Side-chain swaps in a minibinder for a MarR family regulator

The target was a MarR family transcriptional regulator from Actinomycetes, or possibly one domain of it: MLFLPAPTLSVTSAPVSDTGPTRRAPTRDELVVWRSFLRAHARLTRTLEAELVLDQRLTLASYDVLVQLAERPDRRMRMTELADAVLLSRSGVTRLVDRLERSGLVLRERVDGDGRGVVAVLTEAGLDRLRGASGTHLRGVARHFADALDGEDLAEFRRICEKLAEG

The starting design was a 75-residue minibinder: MDKEFEKLYKLYKKIFKKLLKKYKKELAEGIDDGENSVVFQKLKALKAVYLSMFAAYFDGLEPYEVYKDAFKSFQ

Folding the sequences together gives this model.
Amino acid sequence: MLFLPAPTLSVTSAPVSDTGPTRRAPTRDELVVWRSFLRAHARLTRTLEAELVLDQRLTLASYDVLVQLAERPDRRMRMTELADAVLLSRSGVTRLVDRLERSGLVLRERVDGDGRGVVAVLTEAGLDRLRGASGTHLRGVARHFADALDGEDLAEFRRICEKLAEG
Amino acid sequence: MDKEFEKLYKLYKKIFKKLLKKYKKELAEGIDDGENSVVFQKLKALKAVYLSMFAAYFDGLEPYEVYKDAFKSFQ
């Protein structure tokens, strides 16, 4: 007996609300399908992120930084703009850029003018790493998603996903 | 960068800026933060689609027809 009881959040088996028109809880079979979706998504996401770390030594956030810089004509971006672009705090992006700089993938330059300008710059090594990371991602999608499904599976999954995305 | 990818890139940036502006307004008003913000979750989902699109483009897979409708649900 080596497990802890899961928290018992509810002892009711009934739908959460029976007072609204046409509201219902899912059936057991519907919940099994829902759980399968959640498990598949979590597994695929974790696998792809782990392969990026293993093969390229990049977290997803680091990959995002390299992408944002690579898209700029001059491959540089102010640190404040970069924080917005990658959805991190100023301190969060600073720590991330510090790590990338130590790896030689990014460097920082001071930009004179108003005294506040620190610019992150993508190096050639950073661009090469981005190239490898894009390849790692696509091979991961092929290996773990596409190769697990046949053509009929892929067509039906596309139809289902588009239906759910439309609402 | 080819013209078709540039169209997708510009569409992404337009939607991203709109959502980011909404998110910053929520933060300034004290309404919500990160993981509790519906707008922030839309930003994260939008970014995930974009990063997949960028990988396809960077690997030379010509993503326009695949991704031209991908940003529709974020508008």

Two binder helices lay against a mostly helical site. There the target offered the acidic Asp64, Glu71 and Asp84, along with nonpolar surface around Val67, the loop residue Leu87, and Leu130 and Leu138. Every structure and binding effect here came from computation rather than experiment. Each trial made swaps in the parent sequence, the best binder up to that point.

Trial 1 was Phe40Trp/Lys44Arg/Lys47Ile, and predicted affinity was severely compromised. In the parent, Lys47 formed a salt bridge with target Asp64 and a hydrogen bond to the backbone of target Ala85, while Phe40 rested on target Leu87. Isoleucine can make neither polar link, a plausible cause, but the variant could not be placed reliably and the swaps were not separated.

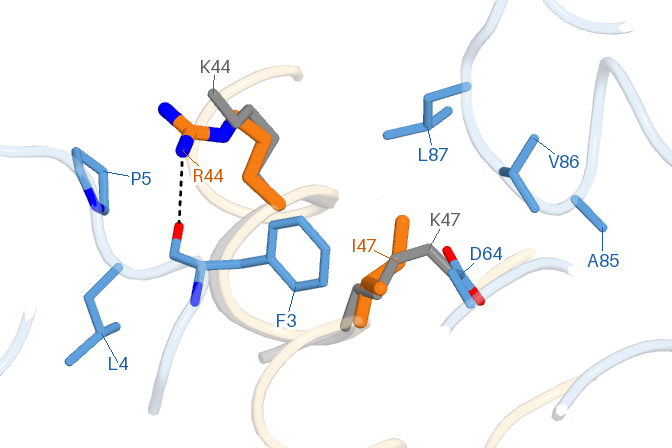
Lys47Ile and Lys44Arg near target Asp64, Ala85, Val86 and Leu87, with old side chains gray, new ones orange and target residues blue. Only one of the repeated predictions is pictured each time, with dashes for its possible hydrogen bonds; a bond that most other predictions lack is treated as absent in the text.

When trial 2 put Lys13Glu into the binder, predicted affinity held. Lys13 had only grazed target Gln68, and the glutamate found no lasting partner. Such light contact may explain why reversing the charge mattered little. The swap was not kept.

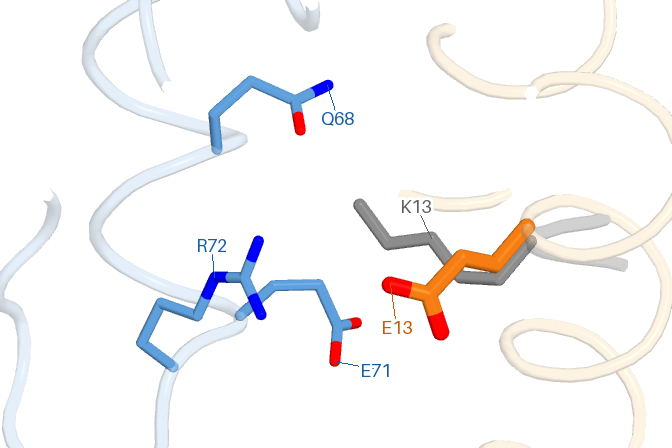
Lys13Glu with target Gln68, Glu71 and Arg72.

In trial 3, the Tyr9Lys/Leu51Phe/Ala56Tyr variant was predicted to perform far worse than the parent sequence. Tyr9 had leaned on target Glu71, Leu51 had nestled against target Tyr63, Asp64 and Val67, and Ala56 had brushed target Leu138. The new rings may have crowded the interface, though no dependable model of the complex emerged to show it.

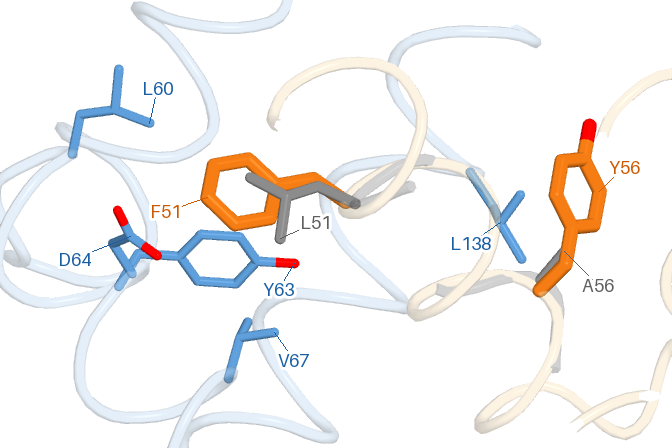
Leu51Phe and Ala56Tyr with target Tyr63, Asp64, Val67 and Leu138.

Trial 4 made the mutant Lys24Arg/Lys44Leu/Ala56Gln; modelled binding was greatly diminished. Lys24 had formed a salt bridge with target Asp84, while Lys44 and Ala56 just reached target Leu87 and Leu138, respectively. Arginine keeps the positive charge, and the variant's placement was uncertain, so the contacts left this drop unexplained.

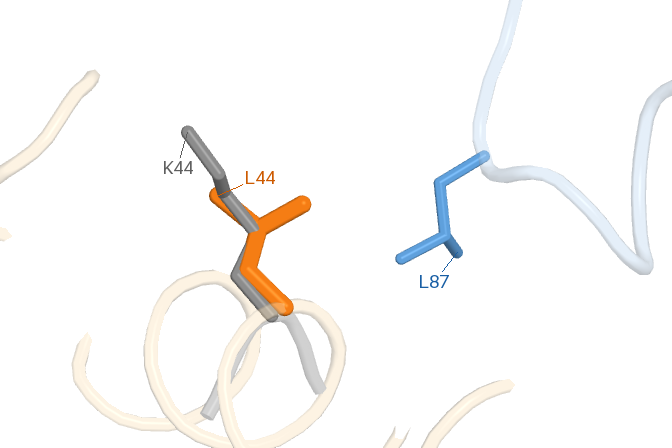
Lys44Leu near target Leu87, with the variant overlaid on the parent's pose.

For Lys47Tyr, trial 5, predicted affinity was badly compromised. No trustworthy bound arrangement was found, and here one swap was responsible. Lysine's slim chain had lain along target Val86 and Leu87 while it paired with target Asp64 and bonded to the Ala85 backbone. A bulky, neutral tyrosine probably could not do those jobs together.

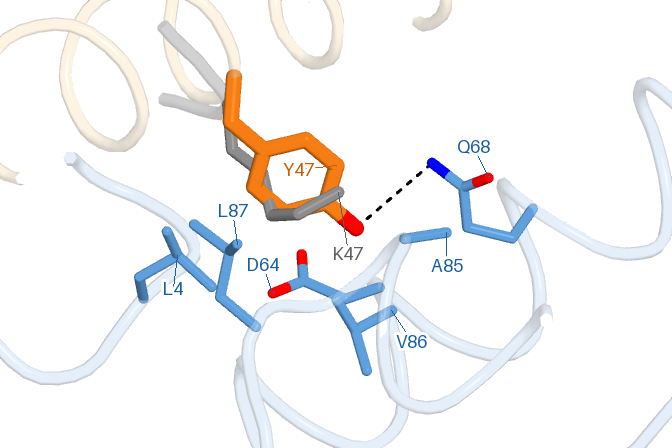
Lys47Tyr with target Asp64, Gln68, Ala85, Val86 and Leu87.

When Phe54Ile/Asp59Glu/Leu61Ala went into the binder in trial 6, computed affinity stayed about level. Ile54 kept the old ring's contact with target Val67 but lost Glu71 and Leu130. The longer Glu59 still met target Leu138, added Ser134 and hydrogen-bonded to the Gly135 backbone, while Ala61, in a loop, gave up a faint touch on target Leu138. Gains and losses may have cancelled, and the parent stayed.

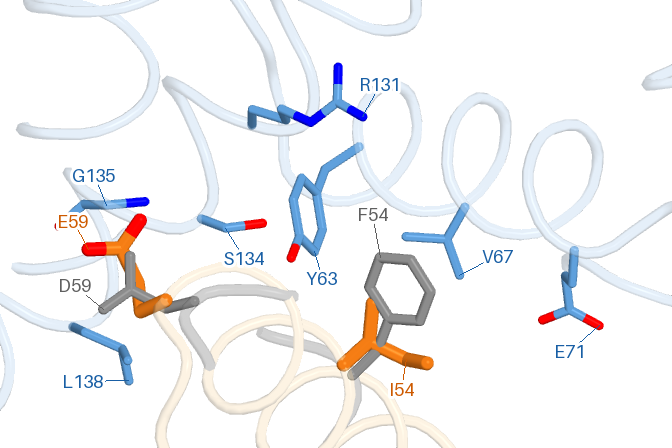
Phe54Ile and Asp59Glu with target Val67, Glu71, Ser134, Gly135 and Leu138.

Against the target, trial 7's Phe16Met/Tyr50Ile/Leu51Ile variant was predicted to do worse than the parent. Met16 retained target Ala85 and Leu87 but lost Asp84. Ile50 gave up the tyrosine's packing on target Val67 and hydrogen bond to Glu71, and Ile51 reached only target Tyr63. Thinner packing across both helices likely contributed.

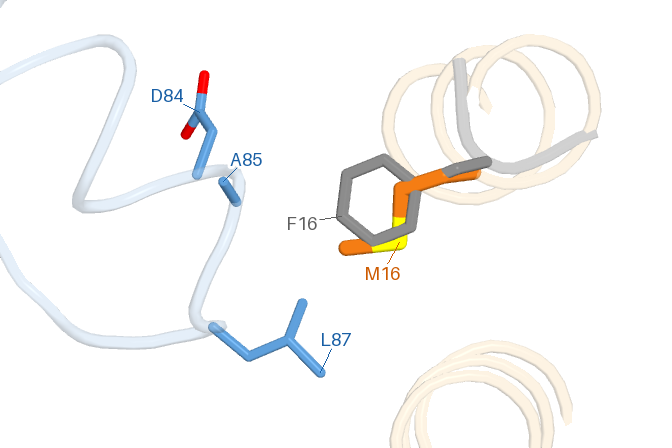
Phe16Met with target Asp84, Ala85 and Leu87.

Trial 8 made the mutant Phe16Tyr/Lys47Met/Asp59Ser; predicted binding was sharply diminished. Tyr16 gained hydrogen bonding to the backbone of target Asp84 and Ala85 but left Leu87, and Ser59 merely skimmed the area around target Leu138. Met47 preserved packing with target Val86 and Leu87 without lysine's salt bridge or hydrogen bond. Alongside trial 5, this suggested that nonpolar contact was not enough at binder position 47.

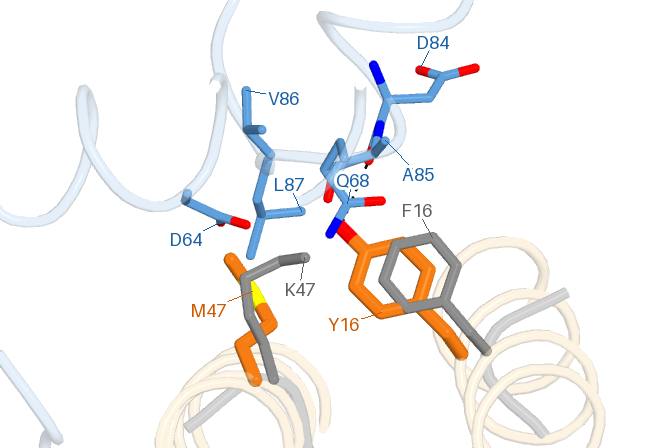
Lys47Met and Phe16Tyr with target Asp64, Asp84, Ala85, Val86 and Leu87.

Predicted affinity for Phe40Val/Lys44Val/Ala56Ile, trial 9, was heavily compromised. Phe40 and, more loosely, Lys44 had met target Leu87, with Ala56 at the edge of target Leu138. The new contacts could not be modelled with confidence. All the replacements branch at the beta carbon, which helices tend to dislike, so the binder's second helix may have suffered.

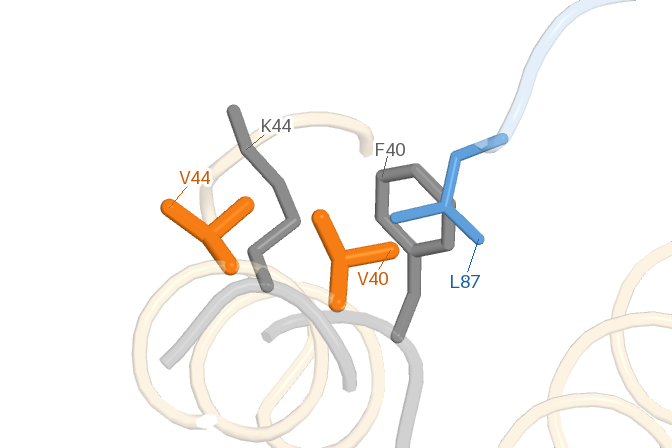
Lys44Val and Phe40Val with target Leu87.

When trial 10 put Tyr9Leu into the binder, predicted affinity rose. Leucine sat against target Glu71 as tyrosine had, and binder Lys13, a turn along the first helix, now formed a salt bridge with that glutamate. The smaller side chain may have made room for the pairing, although packing also shifted at binder Lys47, Phe54 and Phe58. This variant became the parent sequence.

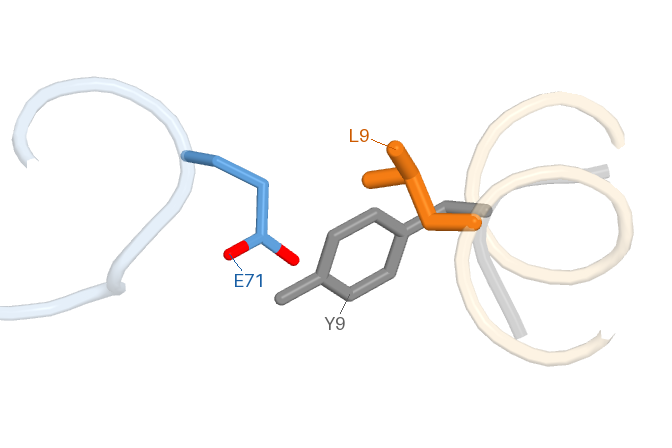
Tyr9Leu with target Glu71.

In trial 11, the Lys24His/Tyr50Ala/Phe58Tyr variant was computed to perform worse than the new parent. His24 traded the salt bridge with target Asp84 for a hydrogen bond, and Ala50 no longer reached target Val67. Tyr58 hydrogen-bonded to target Glu71, while binder Leu9 and Lys13 both lost hold of it. The new hydrogen bonds apparently did not repay the lost charge pairs and packing.

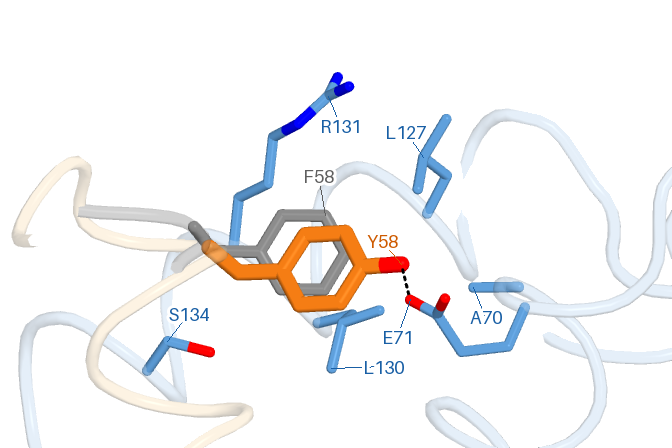
Phe58Tyr with target Ala70, Glu71, Leu127 and Leu130.

Trial 12 made the mutant Val49Leu; expected binding was much diminished. Neither side chain at this second-helix position kept in touch with the target, so the contacts did not explain the result. An effect on the binder's own packing was one possibility.

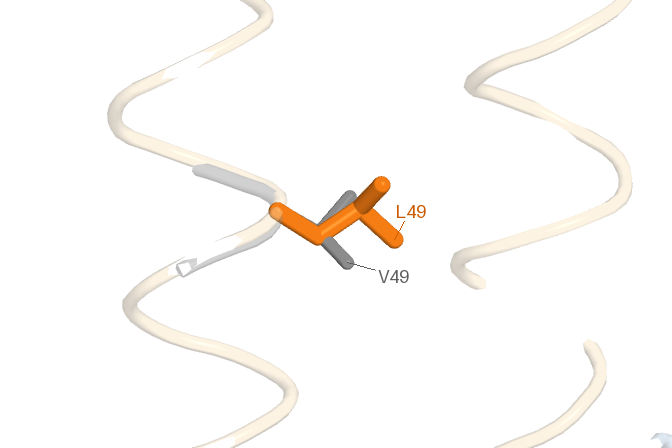
Val49Leu, with no target residue close enough to draw.

For Ser52Asp/Phe58Leu/Leu61Glu, trial 13, predicted affinity was compromised. Asp52 turned a glancing contact with target His137 into a hydrogen bond. Phe58 had covered target Ala70, Leu127 and Leu130, whereas Leu58 met Leu130 and Ser134. Glu61 lost the light touch on target Leu138, and binder Leu9 slipped off target Glu71. No single swap could be blamed.

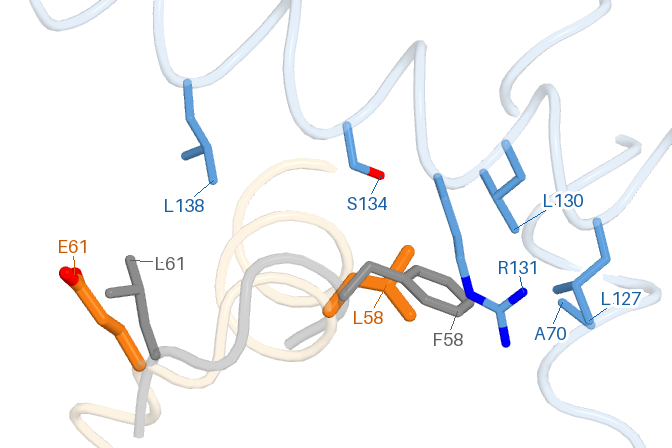
Phe58Leu and Leu61Glu with target Ala70, Leu127, Leu130, Ser134 and Leu138.

When Ser52Asp/Phe58Met/Asp59Asn went into the binder in trial 14, predicted affinity rose. Asp52 again hydrogen-bonded to target His137, Met58 lay along target Leu130, Arg131 and Ser134, and Asn59 kept aspartate's contact with target Leu138. Flexible methionine may have followed that helix well, and a neutral amide may have suited the neighbouring leucine. Neither was tested alone, and trial 13 showed that Asp52 did not guarantee a gain. All three swaps were carried forward.

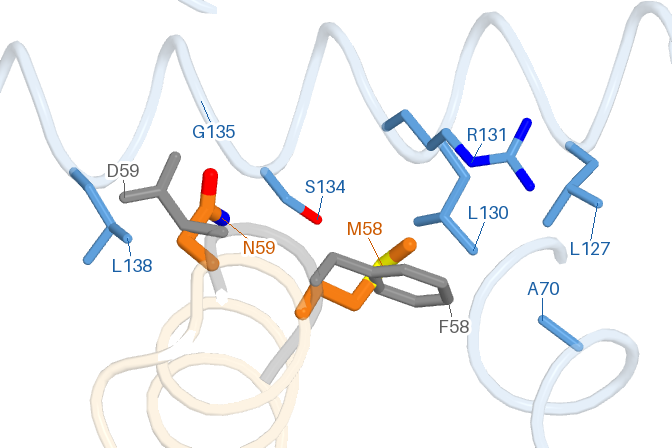
Phe58Met and Asp59Asn with target Leu130, Arg131, Ser134 and Leu138.

In trial 15, the Asn36Asp variant was predicted to perform on par with the parent sequence. This loop position had no stable contact with the target before or after, which probably made the added charge unimportant. The swap was not kept.

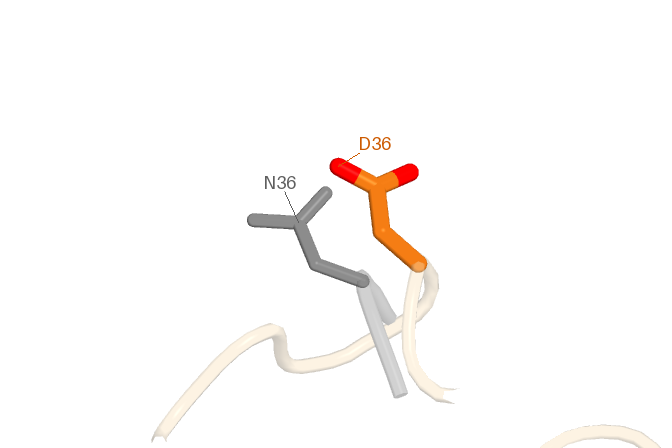
Asn36Asp, with no target residue near enough to show.

The best design overall came from trial 14. It carried Tyr9Leu/Ser52Asp/Phe58Met/Asp59Asn, had a confidently modelled interface and was predicted to bind better than the start.

Its sequence was: MDKEFEKLLKLYKKIFKKLLKKYKKELAEGIDDGENSVVFQKLKALKAVYLDMFAAYMNGLEPYEVYKDAFKSFQ

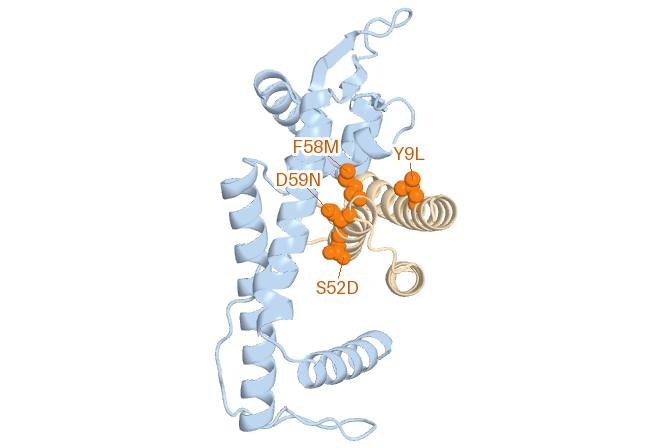
The final complex, with the target pale blue, the binder pale orange and side chains that differ from the start as orange spheres.

For this target, the predictions favored a lysine opposite each acid: binder Lys47 with target Asp64, Lys24 with Asp84, and Lys13 with Glu71. The evidence was strongest for Lys47, since every variant that replaced it fared far worse. Lys13 paired up in the final design beside Leu9, and leucine's advantage over tyrosine there was the only gain traced to a single swap.

Around those charges, the favored designs kept sizeable hydrophobic or aromatic side chains: binder Phe16, Phe40 and Leu43 on target Leu87, and binder Tyr50, Leu51 and Phe54 on target Val67. Facing the target's stretch from Leu130 to Leu138, the predictions preferred a hydrogen-bonding Asp52, a flexible Met58 and a neutral Asn59 as a set. They argued against removing Lys47 and against leucine at binder position 49, despite its lack of steady target contact. More tentatively, because those swaps came in groups, they discouraged shrinking Tyr50, reshaping Leu51, or altering Phe40, Lys44 and the small Ala56.